The target, a DUF5817 domain-containing protein from unclassified Euryarchaeota: MRYGVIVCPRCGMAKGVETRKKTTMCQCGREIKLRRMKLRFQTDSPKELAESVGRANAAIRGGEQLPPEKRPRKKEPYSAIAERSQHAKDPVDRMQLIAQALTDLKGEFTEEDLGKVLQSLGKSSPKDMVAKLQQLNLIYETAEGKFRSV

The starting design, a 71-residue minibinder: SERREFERFVRRLAKELRLSPRQVRRLMRDPRVRKQIRRSYKVLRNGKLSPKRKRKYEENLKQFLRSFVQQ

Modelled complex:
Amino acid sequence: MRYGVIVCPRCGMAKGVETRKKTTMCQCGREIKLRRMKLRFQTDSPKELAESVGRANAAIRGGEQLPPEKRPRKKEPYSAIAERSQHAKDPVDRMQLIAQALTDLKGEFTEEDLGKVLQSLGKSSPKDMVAKLQQLNLIYETAEGKFRSV
Amino acid sequence: SERREFERFVRRLAKELRLSPRQVRRLMRDPRVRKQIRRSYKVLRNGKLSPKRKRKYEENLKQFLRSFVQQ
């Protein structure tokens, strides 16, 4: 079978995929590894694929329960931020994306919160990154040790 | 109006940084910088931010703008 339907483990929406691929990107920004996914409907027809995706999403909107994605662990949001940031090639855009995502997640974030994102990227020195974010006018301090994106 | 207040904010920054009209046009022509200045204006209008934090942020903003115009 050339095609299948999956449910994104992050956003819960159905999407069509090519079964020959190892990965796909959800429009929510999640990279999905297909070997870890249950294919719910398989077909050789692009038309049948599109119809099946539409029915699955309509069922989701109607409150019909598809197998739910488990809520991410507390630290998975930081890994998701790290993953999204790697799509930005420009270092300043990447830093801005991290600051904005932490602000969206926490409202006000700390050096420790930034450290969790950096740890997912295999980096250290969240103190130096805070200083650089401030120097670039990407964050501001709202209280002692608390920051928001500009 | 908010637009008029933003324009006054930009003129005040330009005066404090001693920017020429050409330098101001360069800042405002760059879409990224223009967007950051508008966001910075909103930060400084935030009633929940203490006067001390606003002053600290404004000094940081001026340093950033100086660095940009000197490139």

The site on the target comprised an acidic patch at Asp90 and Asp93, a helix end and loop from Gln134 to Leu138, and a strand from Ile139 to Ala143, with Val150 nearby. The binder faced it with helices 3 and 4 and the loop between them. All structures and outcomes were computed rather than measured, with each effect judged by comparing predicted interfaces.

## Variant 1: F64G

F64G ranked far worse than the starting design. In helix 4 of the binder, Phe64 had rested against the target's Leu136 and Asn137. Glycine has no side chain to cover that surface and also tends to destabilize helices. Either effect may explain why the variant could not be placed reliably on the target.

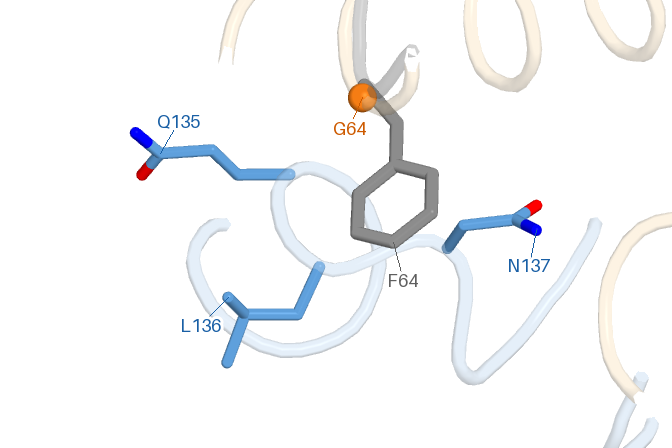
F64G laid onto the earlier design's pose, with the old side chain in gray, the new residue in orange and target Gln135, Leu136 and Asn137 in blue. These views use one predicted model apiece and draw its polar contacts as dashes; the text counts only contacts that most of the models share.

## Variant 2: R39K+Y57F

R39K+Y57F was predicted to be neutral and was not kept. In binder helix 3, Lys39 still lay against target Val150 but lacked arginine's hydrogen bond to its backbone. In helix 4, Phe57 preserved tyrosine's packing with target Tyr140 and Val150 while giving up its hydrogen bond and packing with Asn137.

Binder Leu61 gained contact with that asparagine. Meanwhile, binder Gln36 lost its hydrogen bond to the target's Leu136 backbone, and target Glu141 lost packing from binder Arg53 and a salt bridge from Lys56. The contacts do not explain why these losses cost so little.

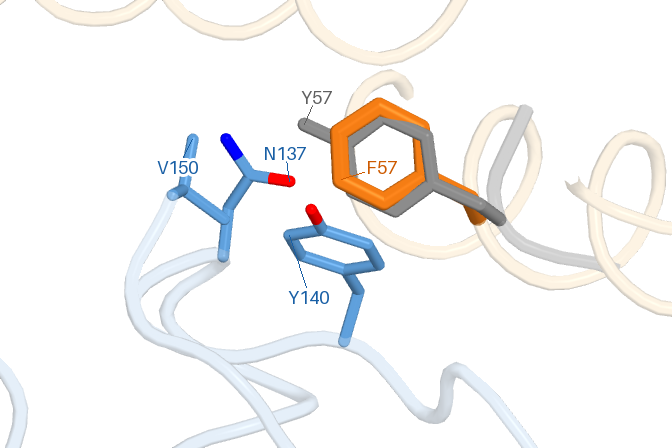
Y57F beside target Asn137, Tyr140 and Val150.

## Variant 3: R29G+Y57F

R29G+Y57F ranked higher than the starting design and became the running best. Binder position 29, in helix 2, had no lasting contact with the target as either arginine or glycine. Binder Phe57 again stayed against target Tyr140 and Val150 and let go of Asn137, suggesting that the tyrosine hydroxyl was dispensable. The contacts offer no clear reason for the gain, and neither mutation was tested alone.

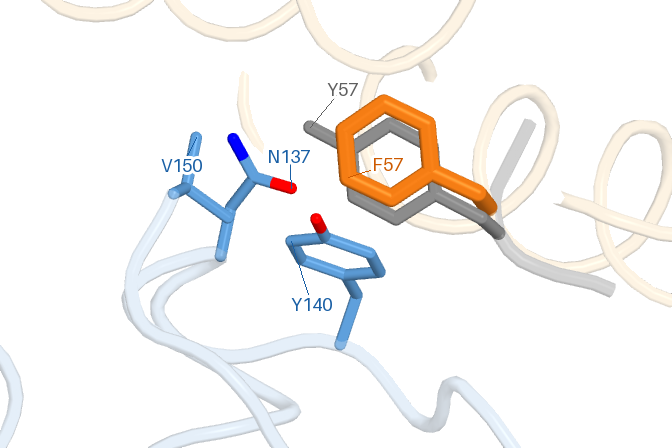
Y57F with target Asn137, Tyr140 and Val150 around it.

## Variant 4: R32M

Predicted affinity was lower with R32M than for the running best. Arg32, in binder helix 3, had formed salt bridges with the target's Asp90 and Asp93, whereas methionine found no stable partner. Methionine is long and flexible but uncharged, so the acidic patch probably called for a positive charge as well as reach.

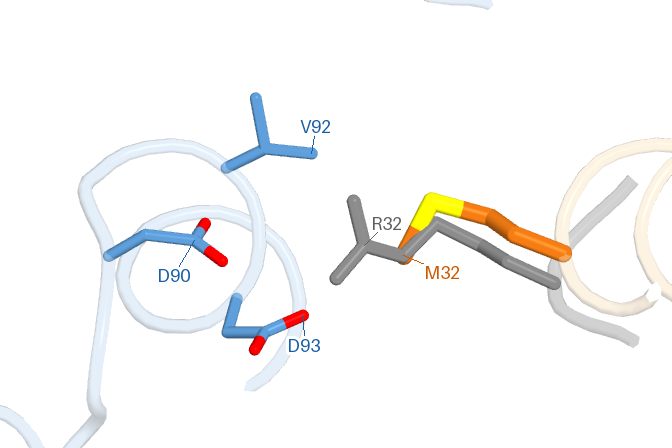
R32M near target Asp90, Val92 and Asp93.

## Variant 5: F64E

F64E was predicted to be strongly deleterious. Binder Glu64 still touched target Leu136 but lacked phenylalanine's contact with Asn137, and binder Arg39 lost its hydrogen bond to the target's Val150 backbone. A carboxylate is costly to strip of water beside a leucine. Together with the glycine result, this suggested a need for nonpolar bulk at position 64.

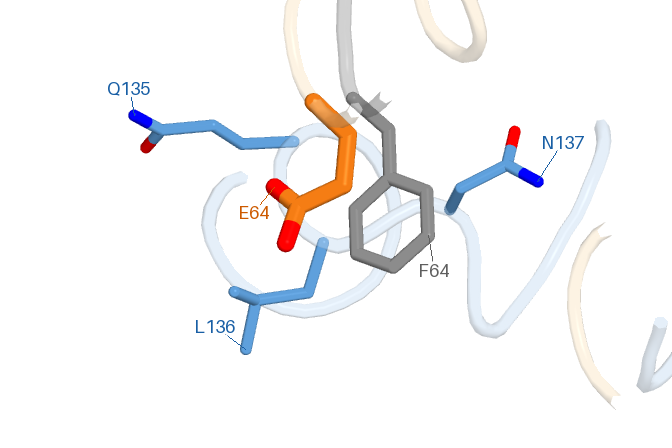
F64E beside target Gln135, Leu136 and Asn137.

## Variant 6: L61N

L61N ranked lower than the running best. Leu61, in binder helix 4, had only grazed target Asn137, and the new asparagine formed a hydrogen bond with it. That bond may not have repaid the loss of leucine's hydrophobicity and stronger helix preference, since polar groups give up bonds to water in order to pair with each other.

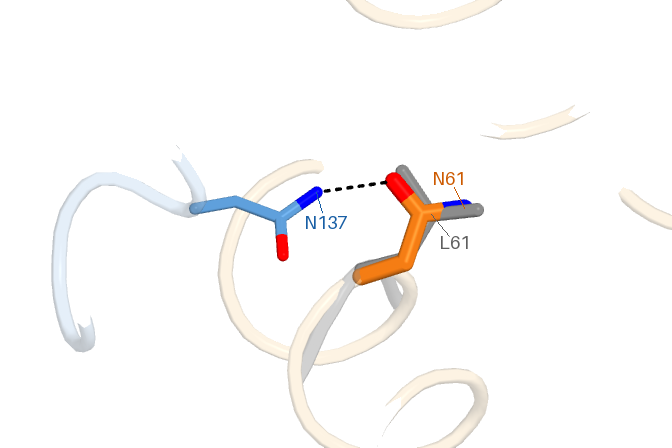
L61N next to target Asn137.

## Variant 7: R39W

With R39W, predicted affinity was much lower. Binder Trp39 lay against target Val150 and also reached Gln96, but arginine's hydrogen bond to the Val150 backbone was gone. The broader aromatic surface apparently could not stand in for that polar interaction.

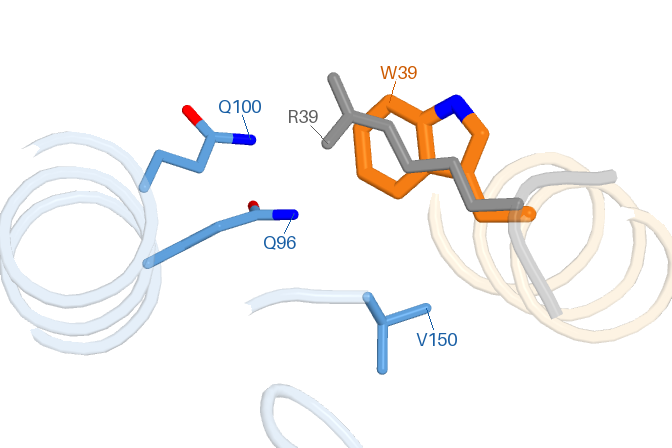
R39W among target Gln96, Gln100 and Val150.

## Variant 8: A14F

A14F ranked level with the running best and was not carried forward. Neither alanine nor phenylalanine at this position in binder helix 1 made persistent contact with the target, which probably explains why the added bulk mattered little.

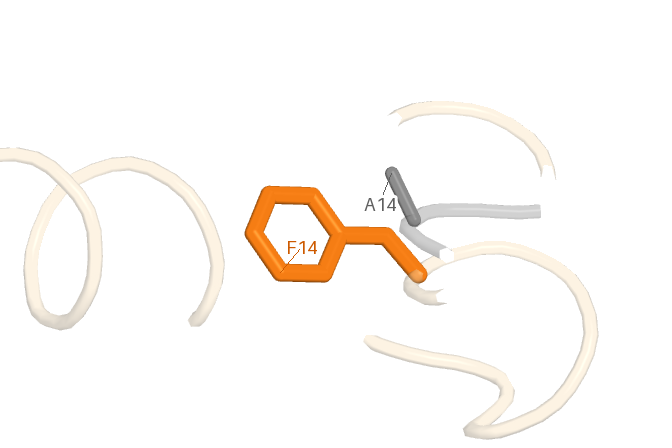
A14F, with no target residue close enough to be drawn.

## Variant 9: R53W+F64L

The pair R53W+F64L ranked far lower. In binder helix 4, Arg53 had lain along target Glu141, Thr142 and Ala143, forming a salt bridge with Glu141. Tryptophan extended the packing to target Glu144 but gave up the bridge. Binder Leu64 kept phenylalanine's contact with target Asn137 but not with Leu136, and binder Asn60 gained a hydrogen bond to target Asn137. Uncovering Leu136 was a plausible cost, although the loss could not be assigned to either mutation.

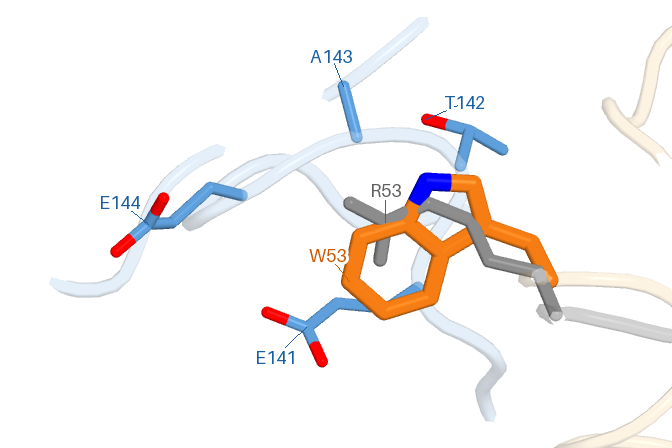
R53W alongside target Glu141, Thr142, Ala143 and Glu144.

## Variant 10: V43A

V43A lowered predicted affinity sharply. Val43, in binder helix 3, had nestled against the target's Tyr140 and Val150, and with alanine no dependable bound arrangement emerged. Valine's branched side chain probably filled a hydrophobic space that a lone methyl group could not.

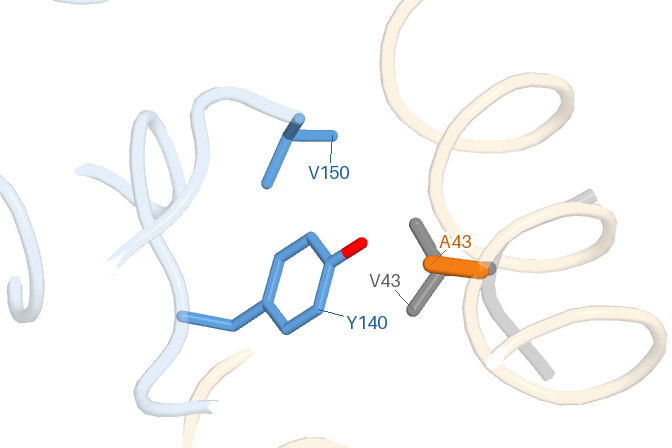
V43A beside target Tyr140 and Val150.

## Variant 11: R39Y+L49D

R39Y+L49D was predicted to be highly deleterious. Binder Arg39 had engaged target Val150, while Leu49, in the binder's loop, had covered target Tyr140 and Thr142. The variant's position was too uncertain for new contacts to be read. Removing arginine's hydrogen bond or putting a charge against an aromatic ring could each have been costly, and their effects were not separated.

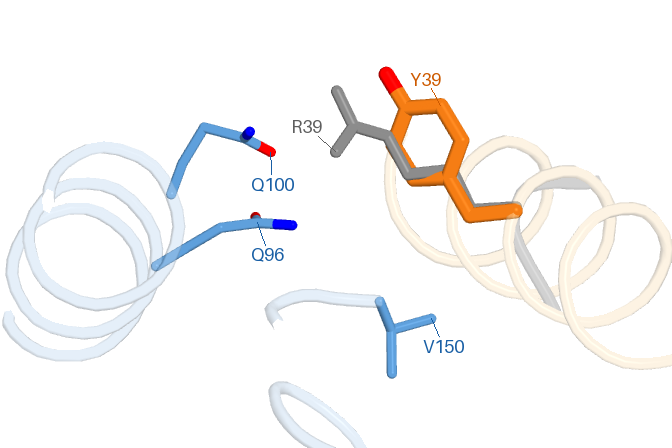
R39Y laid onto the earlier design's pose, near target Gln96, Gln100 and Val150.

## Variant 12: R53H

R53H was predicted to be beneficial and joined R29G+Y57F in the running best. Binder His53 maintained the packing along target Glu141, Thr142 and Ala143 without arginine's salt bridge to Glu141. A compact ring may cover this strand while sacrificing less freedom of motion than a long, flexible arginine.

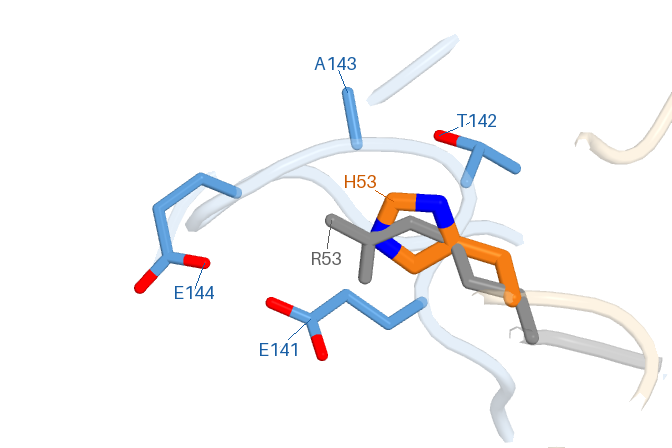
R53H alongside target Glu141, Thr142, Ala143 and Glu144.

## Variant 13: H53G

H53G ranked worse than the new running best. Where histidine had covered the target strand, binder Gly53 scarcely reached Glu141, and the binder shifted position. Its Ser50 formed backbone-to-backbone hydrogen bonds with target Glu141 and Thr142 and leaned on Ala143. Its Arg32, however, lost the salt bridges to target Asp90 and Asp93 and contact with Val92. Closing the gap at the strand seemed to pull the binder off the acidic patch.

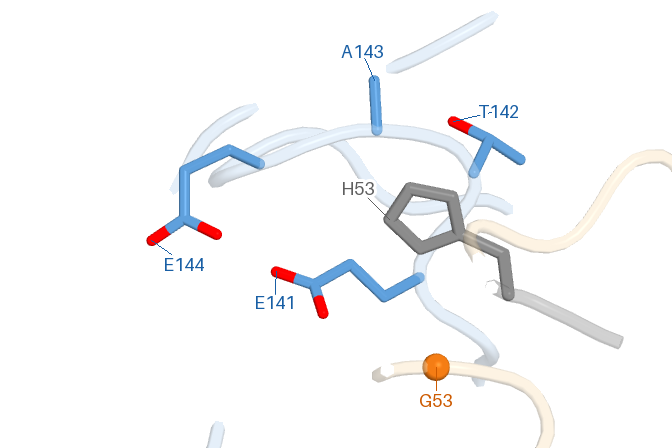
H53G near target Glu141, Thr142, Ala143 and Glu144.

## Variant 14: R39Q

Predicted affinity was far lower with R39Q. Binder Gln39 remained against target Val150 without the backbone hydrogen bond, and binder Val43 and Phe57 both lost contact with that valine. Arginine may therefore have helped seat the neighboring hydrophobic cluster in a way the shorter, neutral glutamine could not.

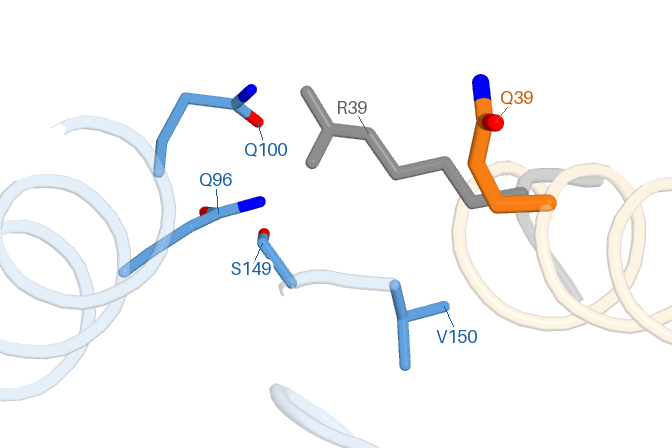
R39Q among target Gln96, Gln100, Ser149 and Val150.

## Variant 15: R32E

R32E ranked far worse. Binder Glu32 retained none of arginine's contacts with target Asp90, Val92 and Asp93. Hydrogen bonds from binder Arg39 and Asn60 to the target backbone, at Val150 and Gln134 respectively, also disappeared. Whereas methionine had only removed an attraction, glutamate probably added repulsion from the aspartates.

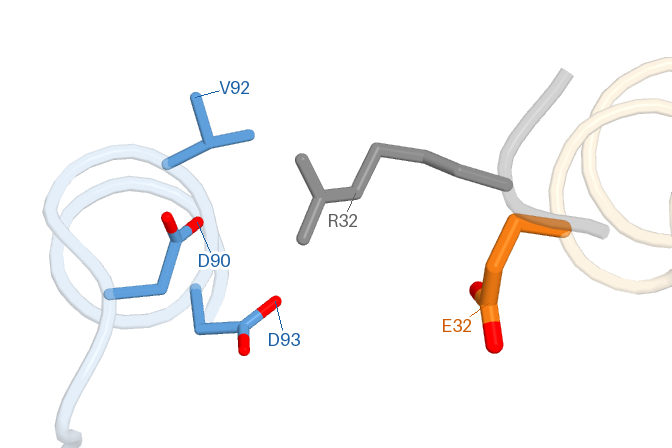
R32E near target Asp90, Val92 and Asp93.

## Variant 16: V43A

V43A, now made in the design carrying His53, again ranked far lower. Valine's packing against target Tyr140 and Val150 once more gave way to an uncertain placement. The gain at binder position 53 evidently had not relieved the need for bulk here.

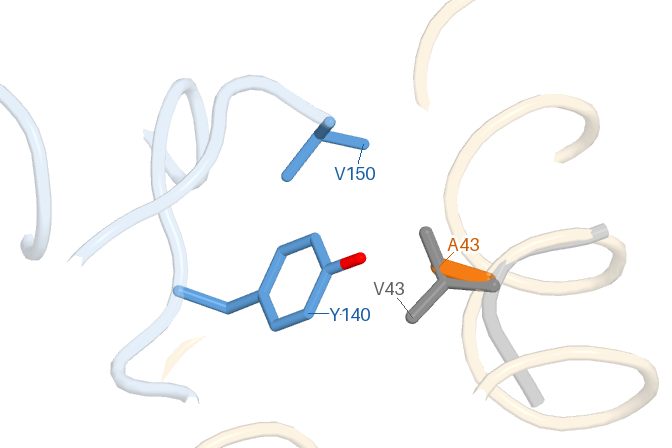
V43A with target Tyr140 and Val150.

## Variant 17: N60Q

N60Q ranked better and became the running best. In binder helix 4, Asn60 had donated a hydrogen bond to the backbone of target Gln134. Glutamine kept it, packed against Gln134 and added hydrogen bonds to the target's Ile139 backbone and to Asn137. Its extra methylene probably let the amide reach these partners, outweighing the loss of the bond from binder Gln36 to the target's Asn137 backbone.

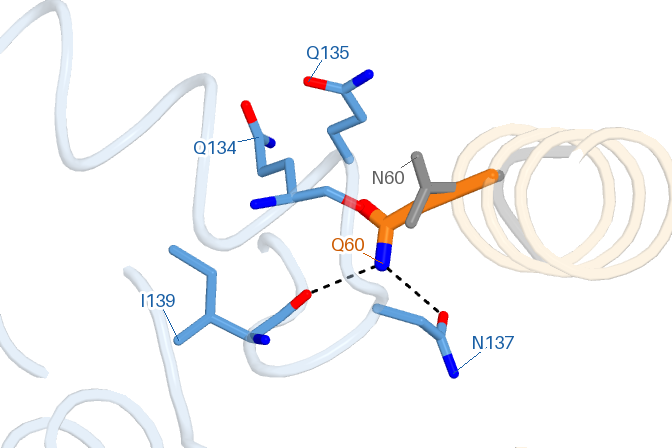
N60Q among target Gln134, Gln135, Asn137 and Ile139.

## The final design and the target's preferences

The best design overall carried R29G+R53H+Y57F+N60Q. It ranked far better than the start, and its interface was predicted with confidence.

Its sequence: SERREFERFVRRLAKELRLSPRQVRRLMGDPRVRKQIRRSYKVLRNGKLSPKHKRKFEEQLKQFLRSFVQQ

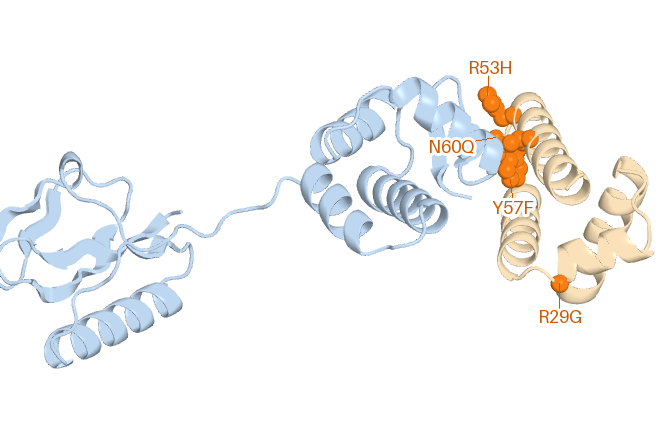
The whole final complex, with the target in pale blue, the binder in pale orange and the side chains that differ from the start as orange spheres.

The predictions favored a hydrophobic center, with binder Val43, Leu49 and Phe57 around target Tyr140 and Val150, and binder Phe64 over target Leu136 and Asn137. Around it, they favored arginine at binder position 32 for the acidic patch and at 39 for the target's Val150 backbone, although lysine at 39 was tolerated alongside Y57F. They also preferred a compact ring, histidine, at 53 against the strand, and glutamine's longer amide at 60 to reach the target backbone.

They disfavored trimming binder positions 43, 53 or 64 to very small residues, removing the positive charge at 32 or 39, placing an acid at 32 or 64, and exchanging Leu61 for asparagine, even for an added hydrogen bond.